# Mutations in a minibinder against an autophagy-related protein

The target is an autophagy-related protein from Pentapetalae.

Target sequence: MGKSTAFKDTFTFEERCQESQDIIARYPDRLPVVVERYTKTDLPEMEKKKYLVPRDMSIGQFIHILSSRLHLSPGKALFIFVQNTLPQTSSLIESVYESFKDEDGFLYMCYSSEKTFGNMNGLSASC

Starting binder sequence: GNYVLEFERDGERVVIRLINADEDLAREVEDVLRENPQYIGLADSEIEVRVDDERNTVTLIERVDGETYSFTVPKDDPELLSYIKYDAAGLVWD

Co-folded model of the target and the binder:
């Protein structure tokens, strides 16, 4: 049997809802984010997928932290996609969360080394 | 100079070691974390902030759960204190 690596394939909707509700209640200054690798990128797999991100962190600041966690060389490009959208680096995590959070209460992101995927200037629906 | 700052909230500790820093930087780091205690408490952590005056850089080194992470920014990066604050907060939970 092949391994499932997607967060939604690992946990049921009810489990994800319960976890997001519990964690937001415990840490109200933070938001739960799942970060996954775009399947066609040359970037390495990240060890951890779940992040509790301060509401006032910008996308640009979060990208910087993720680059460190991926051990990327200076200057190596890292892009974060949310539902086929490339959010502005100045946007706060809170704003992105409110616009794009999943029904299960998590915000889902995927990362890539390139701004464009496939033939239409957009990440397809799957990471 | 070298400084050691220690913060504790709800049984979790953050230790920040500033290497080759001046007193102004040490005070700014202490102030930002004491003004933002919500950024302490996900896990015990140790952070090193190493200033390199010759290269005009600061390297942040974080140890979390036995793993070491680092990145380097210009010494005058306007986001330096934010990066230190977010390293102290930790971002990963199990």
């Amino acid at each position: 049997m092949g391994k499932s690596t997607a967060f939604k394939d690992t946990f049921t909707f009810e489990e994800r809802c319960q976890e997001s509700q519990d964690i937001i209640a415990r840490y109200p200054d933070r938001l739960p984010v799942v970060v996954e690798r775009y399947t066609k990128t040359d970037l390495p797999e990240m060890e951890k997928k779940k992040y509790l991100v301060p509401r006032d962190m910008s996308i640009g600041q979060f990208i910087h932290i993720l680059s460190s966690r991926l051990h990327l060389s200076p200057g190596k490009a890292l892009f974060i996609f949310v539902q086929n959208t490339l959010p502005q680096t100045s946007s706060l995590i809170e704003s992105v969360y409110e616009s794009f959070k999943d029904e299960d209460g998590f915000l889902y992101m995927c990362y890539s080394s390139e701004k464009t995927f496939g033939n239409m200037n957009g990440l397809s629906a799957s990471c | 100079g070298n400084y050691v700052l220690e913060f504790e909230r709800d049984g979790e500790r953050v230790v920040i070691r500033l290497i080759n820093a001046d007193e102004d930087l040490a005070r700014e780091v202490e102030d930002v974390l004491r003004e933002n205690p919500q950024y302490i408490g996900l896990a015990d952590s140790e952070i090193e902030v190493r200033v390199d005056d010759e290269r005009n850089t600061v390297t942040l080194i974080e140890r979390v759960d036995g793993e070491t992470y680092s990145f380097t920014v210009p010494k005058d990066d306007p986001e330096l204190l934010s990066y230190i604050k977010y390293d102290a907060a930790g971002l990963v939970w199990d």

All structures and changes in binding described here are computational predictions, and none has been checked by experiment.

## The loop at position 39, strand 5 and helix 2

Y39R increases predicted affinity over the starting design. The binder's loop residue Tyr39 rests on target Pro54 and hydrogen-bonds to Asp56, whereas Arg39 only grazes target Asp29 and Arg30. Elsewhere, binder Tyr83 gains a hydrogen bond to target His64 and joins Ala88 against target Ile65, while binder Leu42 loses some packing and Glu62 loses its salt bridge to target Arg69. Any benefit seems indirect, since the arginine itself does little. This mutant becomes the baseline, the design against which further mutations are made and compared.

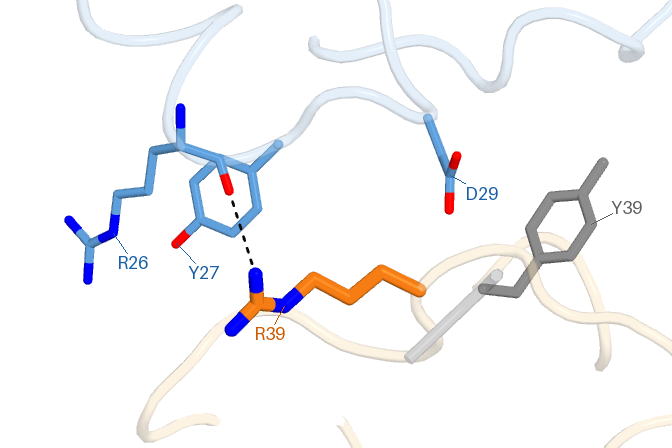
Y39R near target Arg26, Tyr27 and Asp29, with the old binder overlaid on the new pose, the old side chain gray, the new one orange and target residues blue. Throughout, dashed lines are the polar contacts of just the one model drawn; the text goes by what most predictions agree on, which may be fewer bonds.

With Y69F+K85G, predicted affinity decreases sharply. In the baseline, binder Tyr69 on strand 5 lies against target Arg69, and Lys85 in helix 2 lightly contacts target Asp56. The mutant cannot be placed reliably on the target, so its contacts are unknown. Removing the tyrosine hydroxyl or loosening the helix with glycine could each be responsible, and the pair is not kept.

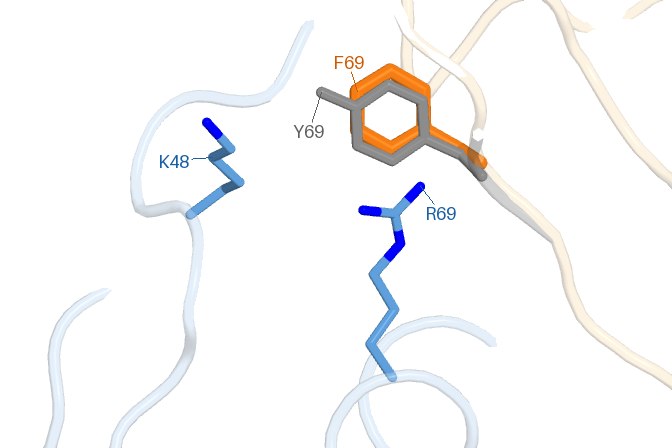
Y69F near target Lys48 and Arg69, with the mutant overlaid on the baseline pose.

Y83F+D87M, both in helix 2, is expected to help. Phe83 keeps the tyrosine's packing on target Gln61, His64 and Ile65 without the hydrogen bond to His64. Asp87 forms a salt bridge with target Arg30, while Met87 has no persistent partner. The pose shifts, bringing binder Gln38 onto target Tyr27 and binder Ile40 onto Tyr27 and Leu52. A less polar helix face may suit this surface, although neither mutation can be credited separately. Both enter the baseline.

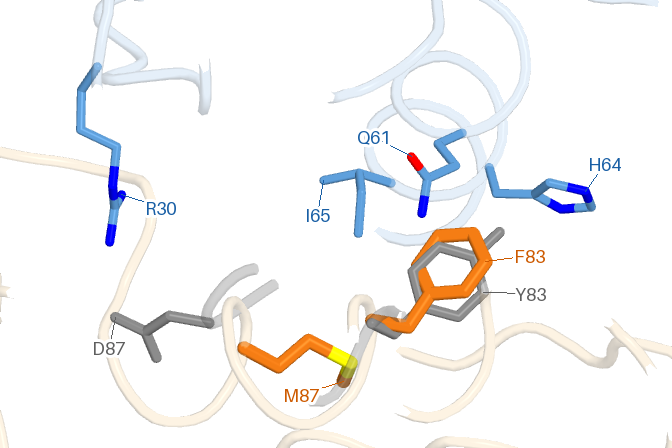
Y83F+D87M with target Arg30, Gln61, His64 and Ile65.

## The binder's loops and strand 2

R39Y+L91P is expected to hurt. Tyr39 exchanges the arginine's backbone hydrogen bond to target Tyr27 for its original contacts with Pro54 and Asp56. In the binder's C-terminal tail, Leu91 pairs its backbone with target Leu52 and packs against Pro54 and Ile65, but Pro91 merely brushes Leu52. The loss of this hydrophobic anchor is a plausible cause, though this pair alone cannot establish it. The baseline stands.

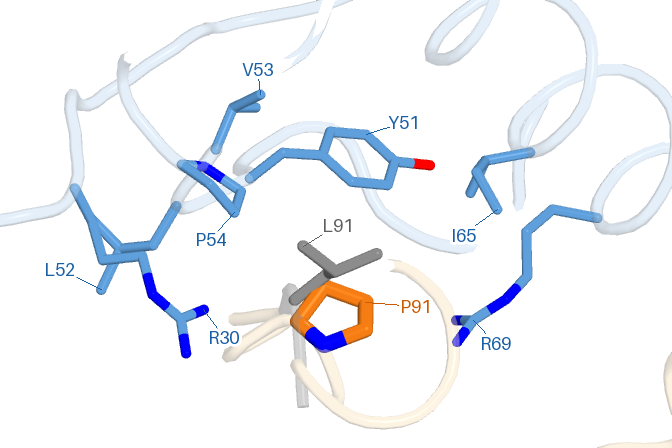
L91P among target Arg30, Tyr51, Leu52, Val53, Pro54, Ile65 and Arg69.

Predicted affinity also decreases with Q38I. Binder Gln38 leans on target Tyr27, whereas Ile38 finds no lasting contact, and neighboring Ile40 comes away from target Leu52. The branched side chain may fit this loop less well than flexible glutamine, which is retained.

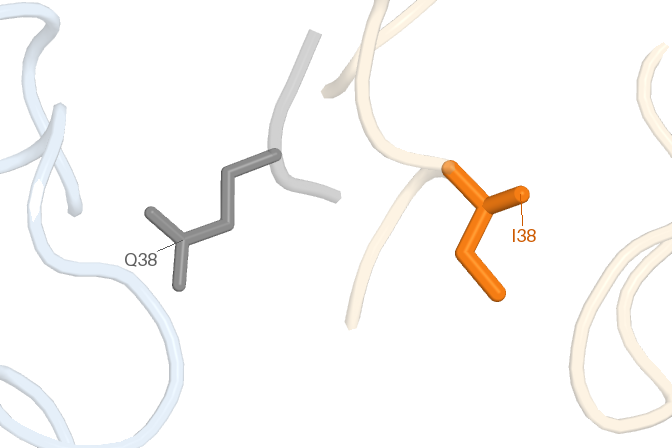
Q38I, with the old binder overlaid on the new pose and no target residue near enough to draw.

R39Y alone leaves predicted affinity about the same. In place of the backbone bond to target Tyr27, Tyr39 packs on Asp29, Pro54 and Asp56 and hydrogen-bonds to Asp56. Binder Gln38 and Leu42 gain contacts as Ile40 loses its own, suggesting two comparable arrangements of the loop. Arg39 stays, and the result points to L91P as the liability in the earlier pair.

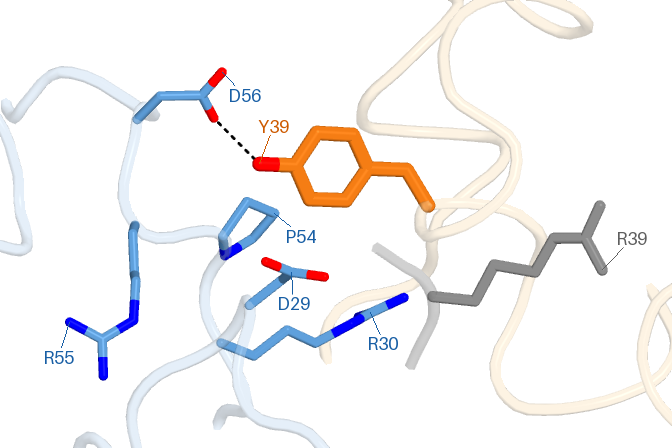
R39Y beside target Asp29, Arg30, Pro54, Arg55 and Asp56, with the old binder overlaid on the new pose.

D94Q is expected to make little difference. The binder's last residue gives up a salt bridge with target Lys48 and makes a backbone hydrogen bond with Lys50. A charge pair at an exposed chain end may contribute little because water competes for it. The mutation is not adopted.

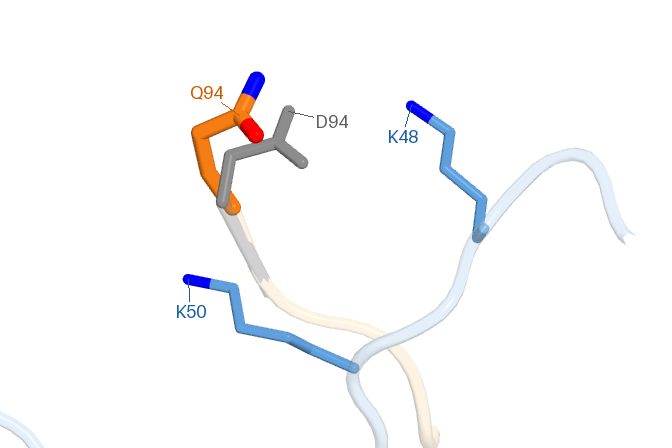
D94Q with target Lys48 and Lys50.

For V15T+R39Y, predicted affinity is again essentially unchanged. Position 15, on binder strand 2, stays clear of the target as either valine or threonine. Tyr39 packs on target Pro54, and its backbone hydrogen bond goes to Arg30 instead of Tyr27. The result matches R39Y alone, and neither mutation is kept.

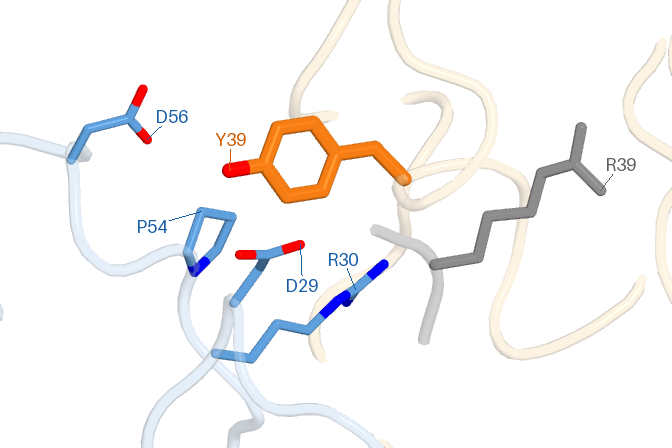
R39Y near target Asp29, Arg30, Pro54 and Asp56, with the old binder overlaid on the new pose.

N20D has no appreciable predicted effect. Neither Asn20 nor Asp20, also on strand 2, makes a stable contact with the target, so the added charge has no evident partner. The baseline is unchanged.

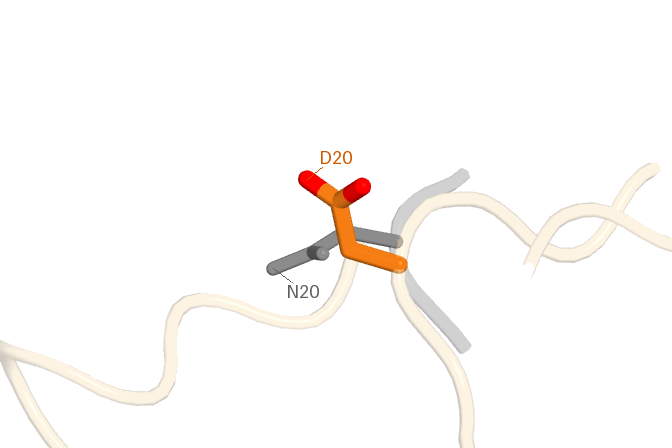
N20D, with no target residue close enough to show.

## Strand 5 against the target helix

Y69W decreases predicted affinity. Binder Tyr69 hydrogen-bonds to target Glu47 and packs on Ser68, Arg69 and His71. Trp69 keeps Ser68 and Arg69 and reaches Ile65, but loses Glu47 and His71. The salt bridge from binder Glu62 to target Arg69 also disappears, as does the packing of binder Phe71 on Ile65. The larger ring, which lacks the hydroxyl, appears to disturb its neighbors, and tyrosine remains.

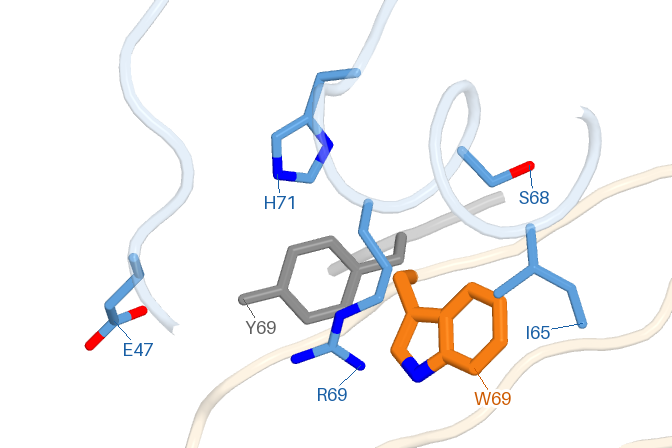
Y69W with target Glu47, Ile65, Ser68, Arg69 and His71.

Predicted affinity increases with F71M. Binder Met71 touches the same target residues as Phe71, namely His64, Ile65 and Ser68, so the contacts do not explain the gain. A flexible nonpolar chain may conform to the helix surface better than a rigid ring. Met71 joins the baseline.

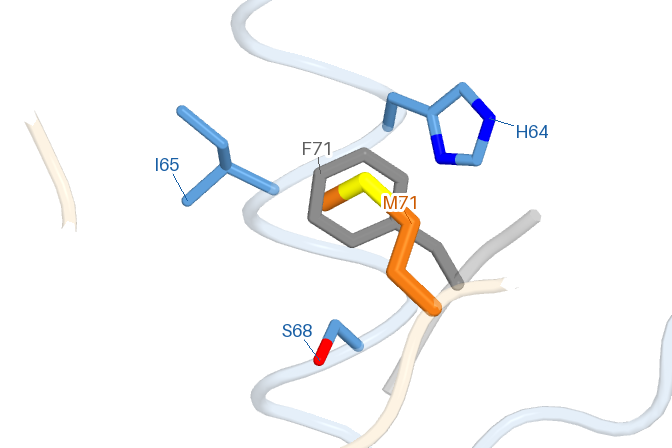
F71M against target His64, Ile65 and Ser68.

## The tail, helix 2 and the neighboring loop

L91P on its own is expected to hurt severely. Pro91 retains a backbone hydrogen bond with target Leu52 but loses the leucine's packing on Ile65. Binder Gln38, Tyr86 and Gly90 all lose contacts with target Arg30. Proline has no backbone NH, restricts the chain and cannot reach as far as leucine, which probably unsettles the tail. Leu91 stays.

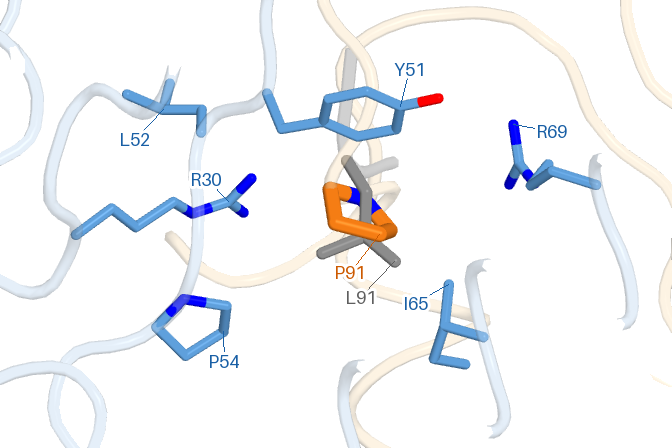
L91P with target Arg30, Tyr51, Leu52, Pro54, Ile65 and Arg69.

F83N+W93F lowers predicted affinity. Asn83 replaces the ring's packing on target Gln61, His64 and Ile65 with a hydrogen bond to Gln61. Binder Trp93 fills a pocket formed by target Glu19, Ile23, Pro32, Lys50, Tyr51, Leu52 and Phe106, and hydrogen-bonds to Glu19. The smaller Phe93 gains a backbone bond to Lys50 but no longer reaches Glu19, Pro32 or Phe106. Both mutations give up nonpolar packing, so either could account for the decrease, and neither is kept.

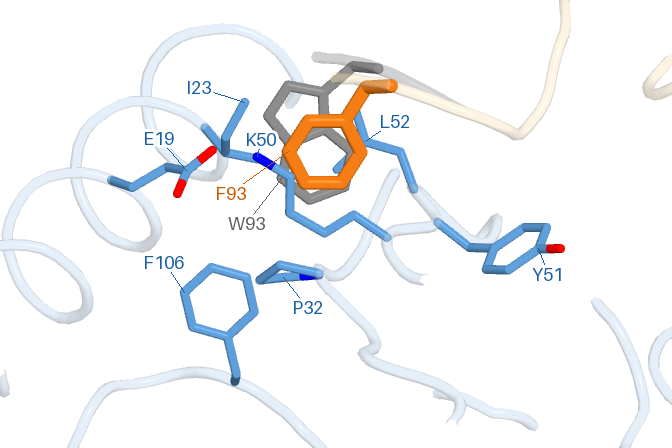
W93F among target Glu19, Ile23, Pro32, Lys50, Tyr51, Leu52 and Phe106.

S70T+F83I is likewise expected to hurt. Thr70 on strand 5 preserves the serine's backbone hydrogen bond to target Ser68. Ile83 touches only target Gln61, losing His64 and Ile65. This suggests that position 83 needs the reach of a ring as well as hydrophobicity, although a cost from Thr70 is not excluded. The baseline stands.

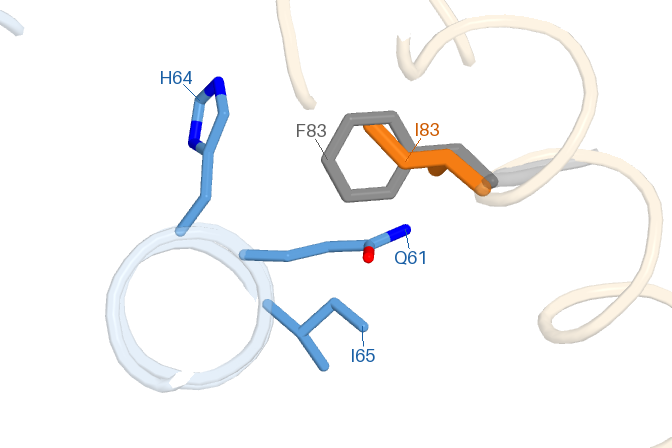
F83I with target Gln61, His64 and Ile65.

Y86F decreases predicted affinity. Binder Tyr86 in helix 2 packs on target Arg30 and Pro54, while Phe86 packs on Pro54 and Met57. The hydroxyl may help position the ring at this polar edge, where Tyr86 bonds to target Asp56 in several other models. That bond is not seen in this baseline, so the explanation is tentative. Tyr86 is retained.

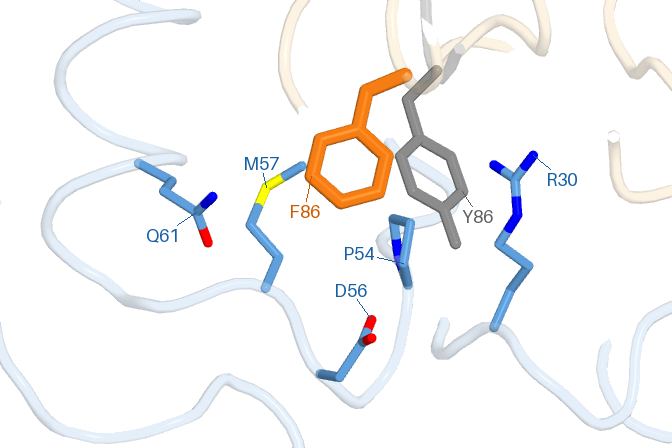
Y86F near target Arg30, Pro54, Asp56, Met57 and Gln61.

R39Y, now in the presence of Met71, leaves predicted affinity about level. Arg39 only skims target Tyr27, whereas Tyr39 packs on Pro54, hydrogen-bonds to Asp56 and makes a backbone bond to Arg30. Binder Gln38 and Ile40 leave Tyr27 as Leu42 moves onto it. The gains and losses apparently cancel, and the baseline keeps Arg39.

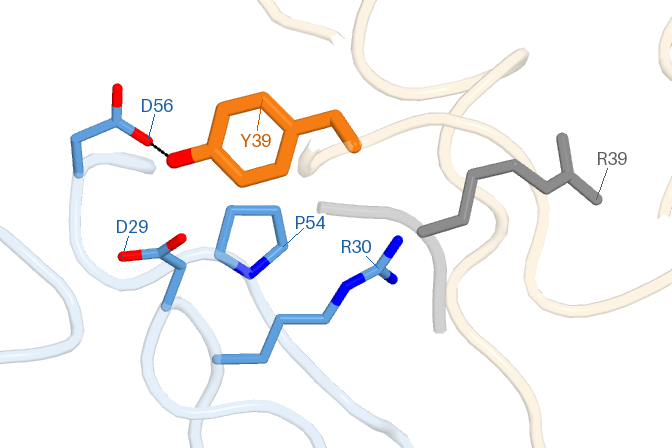
R39Y with target Asp29, Arg30, Pro54 and Asp56, the old binder overlaid on the new pose.

L91R causes a large decrease in predicted affinity. Arg91 loses both the backbone pairing with target Leu52 and the packing on Ile65, making only glancing contact with Arg30 and Leu52. A positive charge is probably unsuited to this hydrophobic site, particularly beside target Arg30. New hydrogen bonds from binder Tyr86 to target Asp56 do not compensate, and leucine remains.

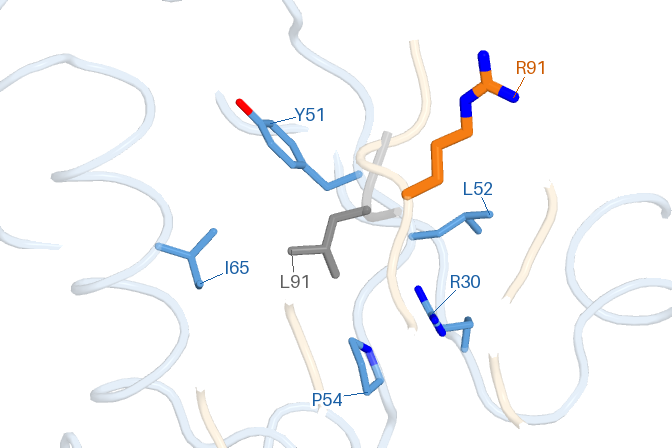
L91R with target Arg30, Tyr51, Leu52, Pro54 and Ile65.

R39Y+M87L is expected to help. Tyr39 again trades the arginine's faint contact with target Tyr27 for packing on Pro54 and a hydrogen bond to Asp56. Leu87 lightly touches target Ile65, where Met87 has no regular contact. Because R39Y alone is neutral on the same baseline, the gain likely comes from Leu87, by itself or in combination with Tyr39. So light a contact explains little, but leucine may also steady helix 2. Both mutations are kept.

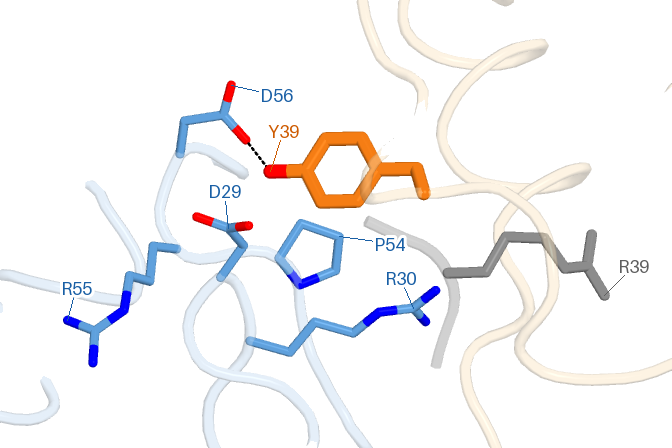
R39Y near target Asp29, Arg30, Pro54, Arg55 and Asp56, with the old binder overlaid on the new pose.

## The complete interface

This last mutant is the best design overall, with a confidently modelled interface and much higher predicted affinity than the start. Position 39 has returned to tyrosine, so the net change is F71M+Y83F+D87L.

Final binder sequence: GNYVLEFERDGERVVIRLINADEDLAREVEDVLRENPQYIGLADSEIEVRVDDERNTVTLIERVDGETYSMTVPKDDPELLSFIKYLAAGLVWD

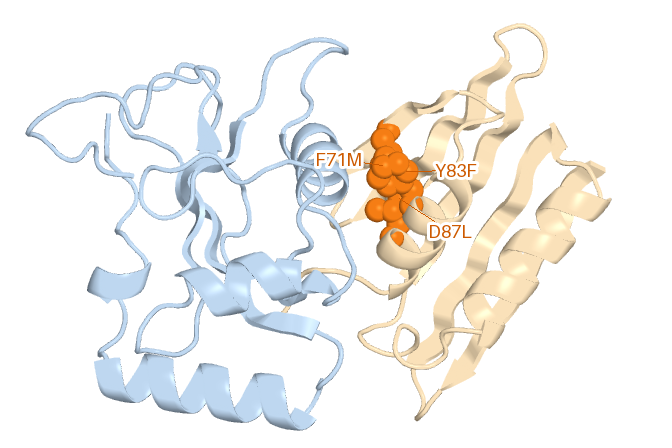
The final complex, with the target pale blue, the binder pale orange and side chains that differ from the start as orange spheres.

The predictions favor a binder tail that pairs its backbone with target Leu52 and sets Leu91 against target Pro54, Met57 and Ile65. Proline and arginine should be avoided at that position. Trp93 fills the adjacent pocket and bonds to target Glu19, although its contribution is not tested in isolation.

Against the target helix spanning Gln61 to Arg69, the predictions favor flexible, nonpolar Met71, aromatic Phe83 and nonpolar Leu87. Mutants with asparagine or isoleucine at position 83 fare worse, each alongside a second mutation. Tyrosine is preferred to tryptophan at binder position 69 and to phenylalanine at position 86, both of which border polar target residues.

In the loop, glutamine is favored over isoleucine at position 38, while position 39 accepts tyrosine or arginine. The substitutions tried at positions 15, 20 and 94 make little predicted difference. Overall, the models favor well-fitted nonpolar side chains at the center of the interface and tyrosines at its polar edges, and they tolerate the loss of the salt bridges at binder positions 87 and 94.